Client: The target is an archaeal HTH iclR-type domain-containing protein, or possibly one domain of it: MLAIGGSGKDGYLDEIEERILRSLAAKPSSSISEIARELTVNRSTASKYLHVLRAKKRVHFRQIGPVKLWSLEEA

The starting binder is an antibody Fv: VH: EVQLLESGGGLEQPGGSLRLSCVVSGFDVSSYKANWVRQAPGKGLEWVAIIYSSGGRTYHADSVKGRFTISRDDSKNTLFLQMNNLRAEDTAVYYCTTLVYSASLSSYMFWGQGTLVTVSS VL: DIVMTQSPLSLPVSPGEPASISCRSTQSLLFGSNYYLDWYLQKPGQSPQLLIYLASNRASGVPDRFSGSGSGTYFTLKISRVEAEDFGVYYCVQDSFSRLTFGQGTKLEIK

Computed backbone of the complex, before any changes:
Amino acid sequence: MLAIGGSGKDGYLDEIEERILRSLAAKPSSSISEIARELTVNRSTASKYLHVLRAKKRVHFRQIGPVKLWSLEEA
Amino acid sequence: EVQLLESGGGLEQPGGSLRLSCVVSGFDVSSYKANWVRQAPGKGLEWVAIIYSSGGRTYHADSVKGRFTISRDDSKNTLFLQMNNLRAEDTAVYYCTTLVYSASLSSYMFWGQGTLVTVSS
Amino acid sequence: DIVMTQSPLSLPVSPGEPASISCRSTQSLLFGSNYYLDWYLQKPGQSPQLLIYLASNRASGVPDRFSGSGSGTYFTLKISRVEAEDFGVYYCVQDSFSRLTFGQGTKLEIK
């Protein structure tokens, strides 16, 4: 979504990204559904922020059959 | 080897200013959040400020809000704390710290050695 | 504002014995399915170090004699057998994204 009122969601965006990173530190190789459940957000939201983090080179995924498993990148 | 090195502490008068620096080596800090945390002599730890990797989102403790400003210069892999209108209660060792989440480290926190700020008449 | 209260503030222990430290918050630390409570250790003359994150996960390099547990507003750090290197001040820390709050510290000291 094009900068969803960018200013109005800046804090929420950073918070969700941070919580994804902390979740993946504790539970590596997680599916979108697992991450969405842990953050109490829908899958579309989790997917959006995972791809933002991927673009920032903070996470990557591996395809295992029909499932993408997301993990932290190396520092 | 990862190292965080604080500098810029010293003796200052109430109402004065200091600028602390934290030079990070051993990894690129630009994608990671970072904090300043202080410890007054003989006291516990107190959080001062945090800066997130998105290049500007910052938060400050109520005790320093309006007086201190955390910032970063990612081209120099360096964090800063601008401290204005200093008070005696700001006397402490100031640490910079960053929490790293990575595949190999999982979750690991790096701390500097601290720099002493003394505010007295 | 969230207040973090540790107990005890001083804990004398002989090497080889277990230790238990508790931490209470004035508000639940739950976000999603994780509790945002960390434990730090500051050894004498050293910078603090992370021991436990998200209530129960050991940080890299932390021995398995350390364990964290708890939920809601009450959390516990346990050391199954205290070793000489474990003495120092332990802090619980809540992370609400826009603020961190430390407990007062628990000094683990030789009995």
């Amino acid at each position: 979504m094009l900068a969803i009122g960018g200013s109005g969601k800046d804090g929420y965006l950073d918070e969700i990204e941070e919580r994804i990173l902390r979740s993946l530190a504790a539970k590596p190789s997680s599916s979108i559904s697992e991450i969405a459940r842990e953050l109490t957000v829908n899958r579309s939201t989790a997917s959006k922020y995972l791809h933002v983090l991927r673009a920032k080179k903070r996470v990557h995924f591996r395809q295992i059959g029909p499932v993408k498993l997301w993990s932290l990148e190396e520092a | 080897e990862v190292q965080l090195l604080e500098s810029g502490g010293g003796l200052e008068q109430p109402g004065g200013s200091l600028r602390l620096s934290c030079v990070v080596s051993g990894f690129d800090v630009s994608s990671y959040k970072a904090n300043w945390v202080r410890q007054a002599p003989g006291k516990g730890l107190e959080w001062v400020a945090i800066i997130y990797s998105s290049g500007g989102r910052t938060y400050h403790a109520d005790s320093v809000k309006g007086r201190f400003t955390i910032s970063r210069d990612d081209s120099k892999n360096t964090l800063f704390l601008q401290m204005n209108n200093l008070r005696a209660e700001d006397t402490a060792v100031y640490y910079c710290t960053t929490l790293v989440y990575s595949a190999s480290l999982s979750s690991y926190m790096f701390w500097g050695q601290g720099t002493l700020v003394t505010v007295s008449s | 504002d969230i207040v973090m209260t540790q107990s005890p503030l001083s804990l004398p222990v002989s090497p080889g014995e277990p230790a238990s430290i508790s931490c209470r918050s004035t508000q639940s630390l739950l976000f999603g399915s994780n509790y945002y409570l960390d434990w730090y250790l500051q050894k004498p003359g050293q910078s603090p170090q992370l021991l436990i994150y998200l209530a129960s996960n050991r940080a890299s390099g932390v021995p398995d004699r350390f364990s964290g547990s708890g939920s809601g507003t009450y959390f516990t750090l346990k050391i199954s057998r205290v070793e000489a290197e474990d003495f120092g001040v332990y802090y619980c820390v809540q992370d609400s994204f826009s603020r961190l709050t430390f407990g007062q510290g628990t000094k683990l000291e030789i009995k």

Where does it sit?

Consultant: Along the target helix spanning Asp14 to Ala26, reaching Glu38, Arg58 and the tail from Leu72 to Ala75. Binder residues are marked heavy or light, with sequential numbering along each chain. Every structure and binding verdict here is computed, not measured.

Client: Light Phe31 rests against target Arg19. Is light F31I predicted to raise, lower or preserve binding?

Consultant: Lower it. Isoleucine only grazes target Arg19 and Glu38, probably because it lacks the ring's broad surface for covering an arginine.

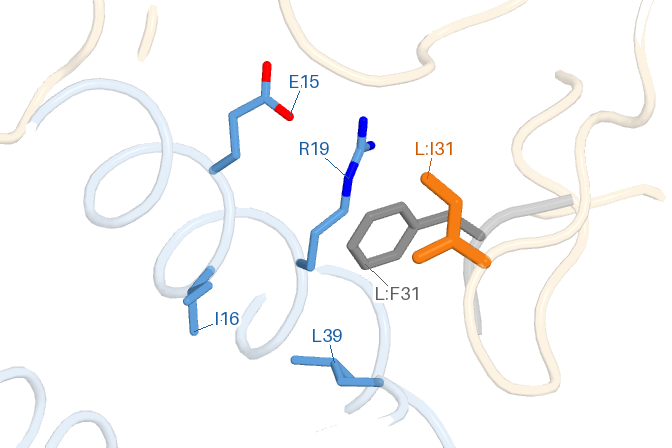
Light F31I near target Glu15, Ile16, Arg19 and Leu39, with the old side chain gray, the new one orange and target residues blue. Each close-up shows one of several predicted models, with close polar atoms joined by dashes; the description keeps to bonds found in a majority of the models.

Client: Light Ser96 just brushes target Arg19. Is the light S96I design worse at binding than the running best?

Consultant: Yes, it is predicted to be worse. Its backbone hydrogen-bonds to Arg19, but heavy Lys33 loses its salt bridge to target Glu18. The added bulk may unsettle neighboring contacts.

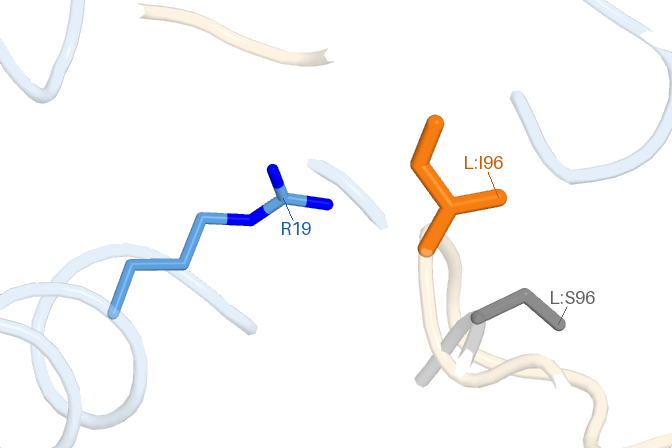
Light S96I beside target Arg19.

Client: Light Gly32 skims target Glu38, Leu39 and Thr40. Is light G32L a help, a hindrance or neither?

Consultant: A predicted hindrance. Leucine lies against Glu38 and Leu39, but light Ser33 loses its backbone hydrogen bond with Glu38. The loop may need glycine's flexibility.

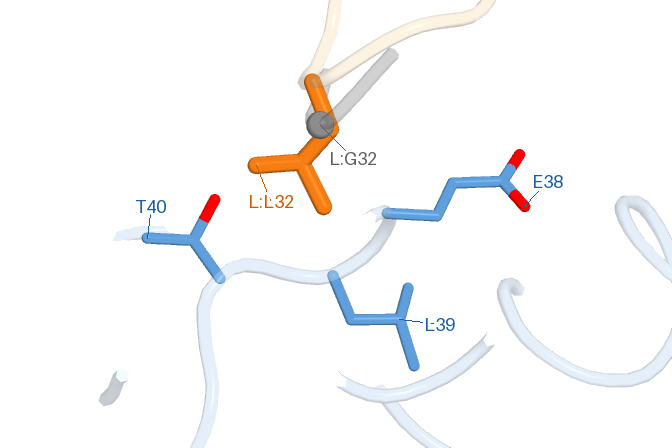
Light G32L with target Glu38, Leu39 and Thr40.

Client: Light Asp95 forms a salt bridge with target Arg22. What happens to binding with light D95P?

Consultant: It is expected to stay put, and the edit is not kept. Proline leans on Arg22, and new hydrogen bonds elsewhere, to target Lys56 and Glu15, may offset the lost charge pair.

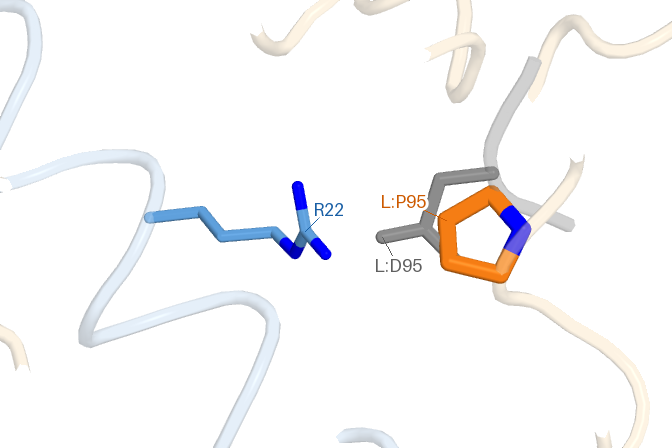
Light D95P beside target Arg22.

Client: Heavy Tyr101, in CDR-H3, hydrogen-bonds to target Glu18 and Arg22 and nestles against both, plus Leu21 and Leu72. Is heavy Y101K an upgrade or a downgrade?

Consultant: A large predicted downgrade. This design cannot be placed reliably, so its contacts are unknown. Lysine probably cannot replace a ring that covers nonpolar surface while its hydroxyl serves charged neighbors.

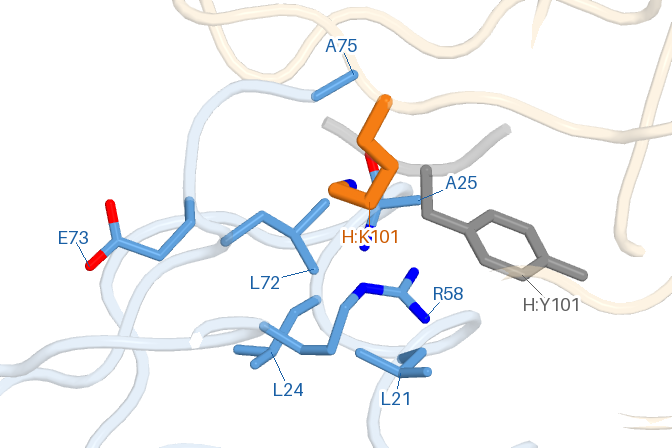
Heavy Y101K laid onto the earlier design's pose, near target Leu21, Leu24, Ala25, Arg58 and Leu72.

Client: Light Leu54 presses against target Arg22. Does light L54S raise, lower or preserve binding?

Consultant: It lowers predicted binding. Serine hydrogen-bonds to Arg22, while heavy Lys33 switches its salt bridge from target Glu18 to Glu15. The new bond apparently does not repay the lost nonpolar contact and the rearrangement.

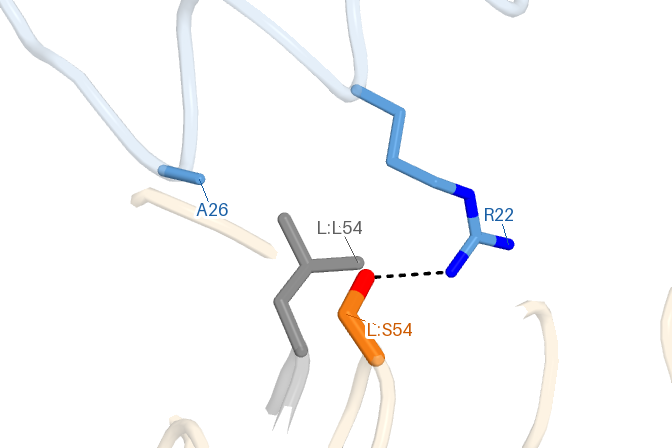
Light L54S with target Arg22 and Ala26.

Client: Heavy Ser54 hydrogen-bonds to target Asp14. Is heavy S54D worse than the running best?

Consultant: Yes, worse in the prediction, with no trustworthy pose to inspect. Repulsion between the two aspartates is a plausible cause.

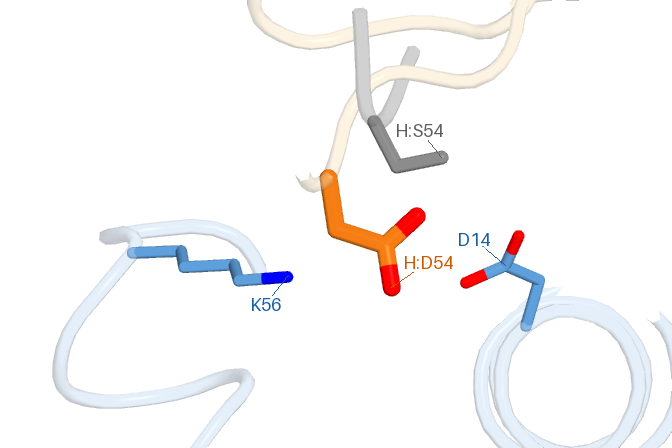
Heavy S54D with target Asp14 and Lys56.

Client: Heavy Tyr59 hardly reaches target Gly11. What is your verdict on heavy Y59M?

Consultant: A hindrance, as modelled. Methionine finds no lasting contact, and heavy Tyr52 trades target Glu18 for Glu15. The original ring may help position its neighbors.

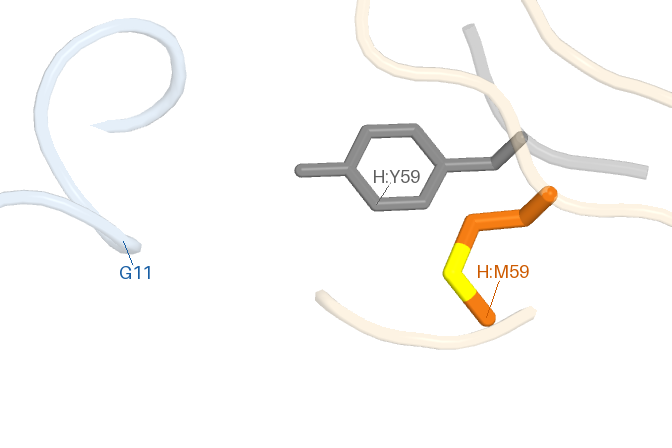
Heavy Y59M near target Gly11.

Client: Heavy Ser106 hydrogen-bonds to the backbone of target Ala25. What happens with heavy S106P?

Consultant: Predicted binding stays about level. Proline sits against Ala25, seemingly an even swap of polar for nonpolar contact. The starting design remains the running best.

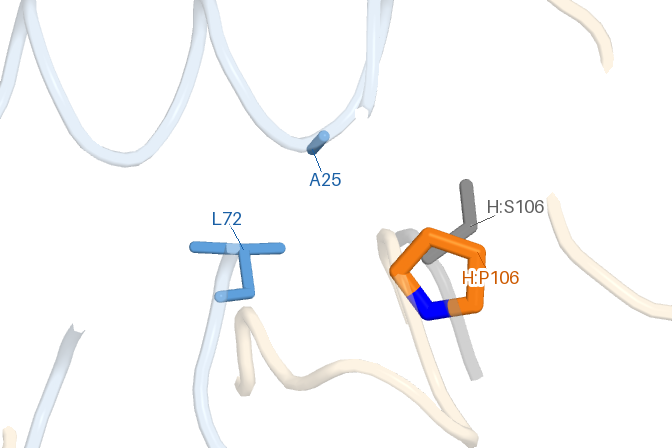
Heavy S106P with target Ala25 and Leu72.

Client: Heavy Ser30, in CDR-H1, has no consistent target contact. Is heavy S30N an upgrade or a downgrade?

Consultant: A predicted upgrade, and it becomes the running best. Asparagine has no consistent contact either, but heavy Arg57 gains a backbone hydrogen bond to target Asp14, and light Phe31 reaches target Leu39. The effect seems indirect, and the contacts do not reveal how it arises.

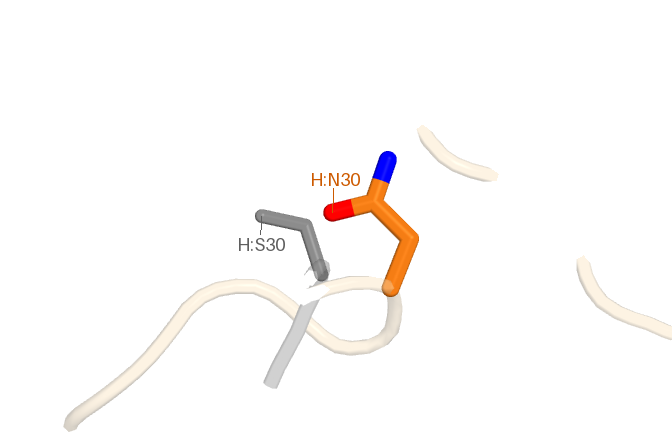
Heavy S30N, with no target residue close enough to draw.

Client: In that design, heavy Tyr52 lies against target Asp14 and Glu18. Does heavy Y52K raise, lower or preserve binding?

Consultant: It lowers computed binding. Lysine touches Asp14 without forming a salt bridge, and heavy Arg57 loses its new hydrogen bond. Here the ring's contact seems to be given up with no charge pair in return.

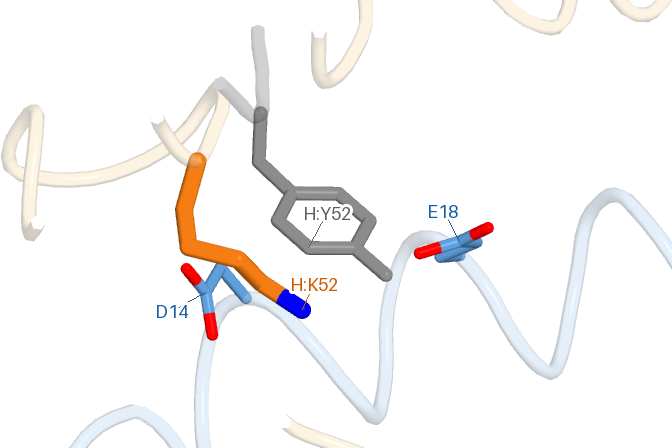
Heavy Y52K with target Asp14 and Glu18.

Client: Light Phe31 now contacts target Ile4, Arg19 and Leu39. Is light F31L worse than the running best?

Consultant: Yes, predicted to be far worse. Leucine keeps only Arg19, and light Phe97 loses target Asp14 and Glu15. As with isoleucine, a smaller aliphatic group seems a poor substitute for the ring.

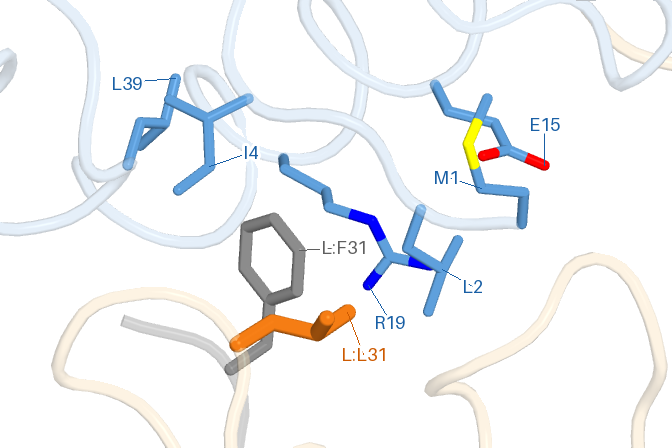
Light F31L among target Ile4, Glu15, Arg19 and Leu39.

Client: Light Tyr53, a framework residue, covers target Ala25 and Ala26 and hydrogen-bonds to the Ala25 backbone. Is light Y53K a help, a hindrance or neither?

Consultant: A predicted help, so it joins heavy S30N in the running best. Lysine holds no stable contact, but light Leu54 meets target Ala26, light Phe97 meets target Arg19, and light Asp95 gains a backbone hydrogen bond to target Arg22. Heavy Lys33 also no longer sits near that arginine's like charge. This resettling may explain the gain, although light Phe31 loses target Arg19 and Leu39.

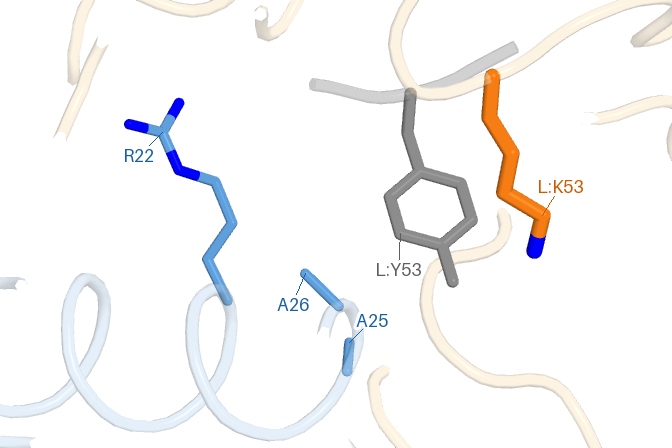
Light Y53K with target Arg22, Ala25 and Ala26.

Client: Heavy Ser107 grazes target Ala25. What happens with heavy S107K?

Consultant: Predicted binding falls sharply. Lysine still only grazes Ala25, but the binder shifts and light Ser33 loses its hydrogen bonds to target Glu38. A long, charged side chain may not fit the existing pose.

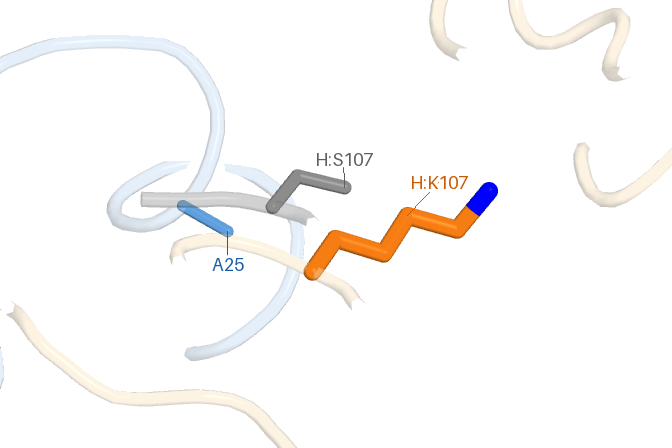
Heavy S107K near target Ala25.

Client: Heavy Tyr52 still rests on target Asp14 and Glu18. With light Y53K present, is heavy Y52K an upgrade or a downgrade?

Consultant: A predicted upgrade, and it is kept. This time lysine forms a salt bridge with Glu18, alongside heavy Lys33. Only light Y53K separates this design from the earlier attempt, so its rearrangement probably lets the charges pair.

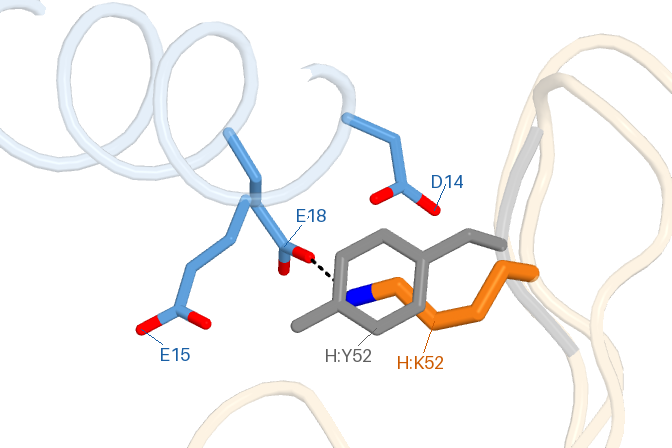
Heavy Y52K with target Asp14, Glu15 and Glu18.

Client: Which design is best overall?

Consultant: The one carrying heavy S30N/Y52K and light Y53K, predicted to bind far better than the start, with a confidently modelled interface: VH: EVQLLESGGGLEQPGGSLRLSCVVSGFDVNSYKANWVRQAPGKGLEWVAIIKSSGGRTYHADSVKGRFTISRDDSKNTLFLQMNNLRAEDTAVYYCTTLVYSASLSSYMFWGQGTLVTVSS VL: DIVMTQSPLSLPVSPGEPASISCRSTQSLLFGSNYYLDWYLQKPGQSPQLLIKLASNRASGVPDRFSGSGSGTYFTLKISRVEAEDFGVYYCVQDSFSRLTFGQGTKLEIK

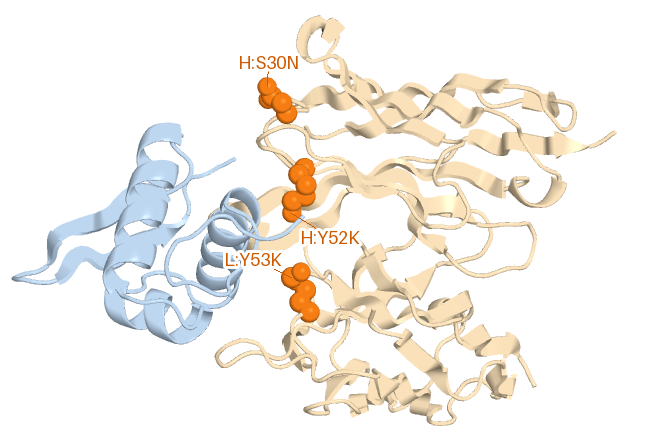
The final complex, with the target pale blue, the binder pale orange and side chains that differ from the start as orange spheres.

Client: What does this target want from a binder?

Consultant: The predictions favor aromatic rings against the target helix: heavy Tyr101 among Glu18, Leu21, Arg22 and nearby Leu72, and light Phe97 across Glu15, Glu18, Arg19 and Arg22. They favor lysines at heavy 33 and 52 pairing with target Glu18, though the latter helps only once light Lys53 is present. Asparagine at heavy 30 seems to help indirectly. At the edges, heavy Ser31, Ala103 and Ser104 and light Ser33 hydrogen-bond to target Arg58, Glu73, Glu74 and Glu38 respectively. Those residues, like light Phe97 and heavy Lys33, are untested by edits.

The predictions disfavor lysine at heavy 101 or 107, aspartate at heavy 54, bulk at light 32 or 96, serine at light 54, and losing the ring at light 31 or heavy 59. Each preference may depend on its background, since the same edit can lose in one design and win in another.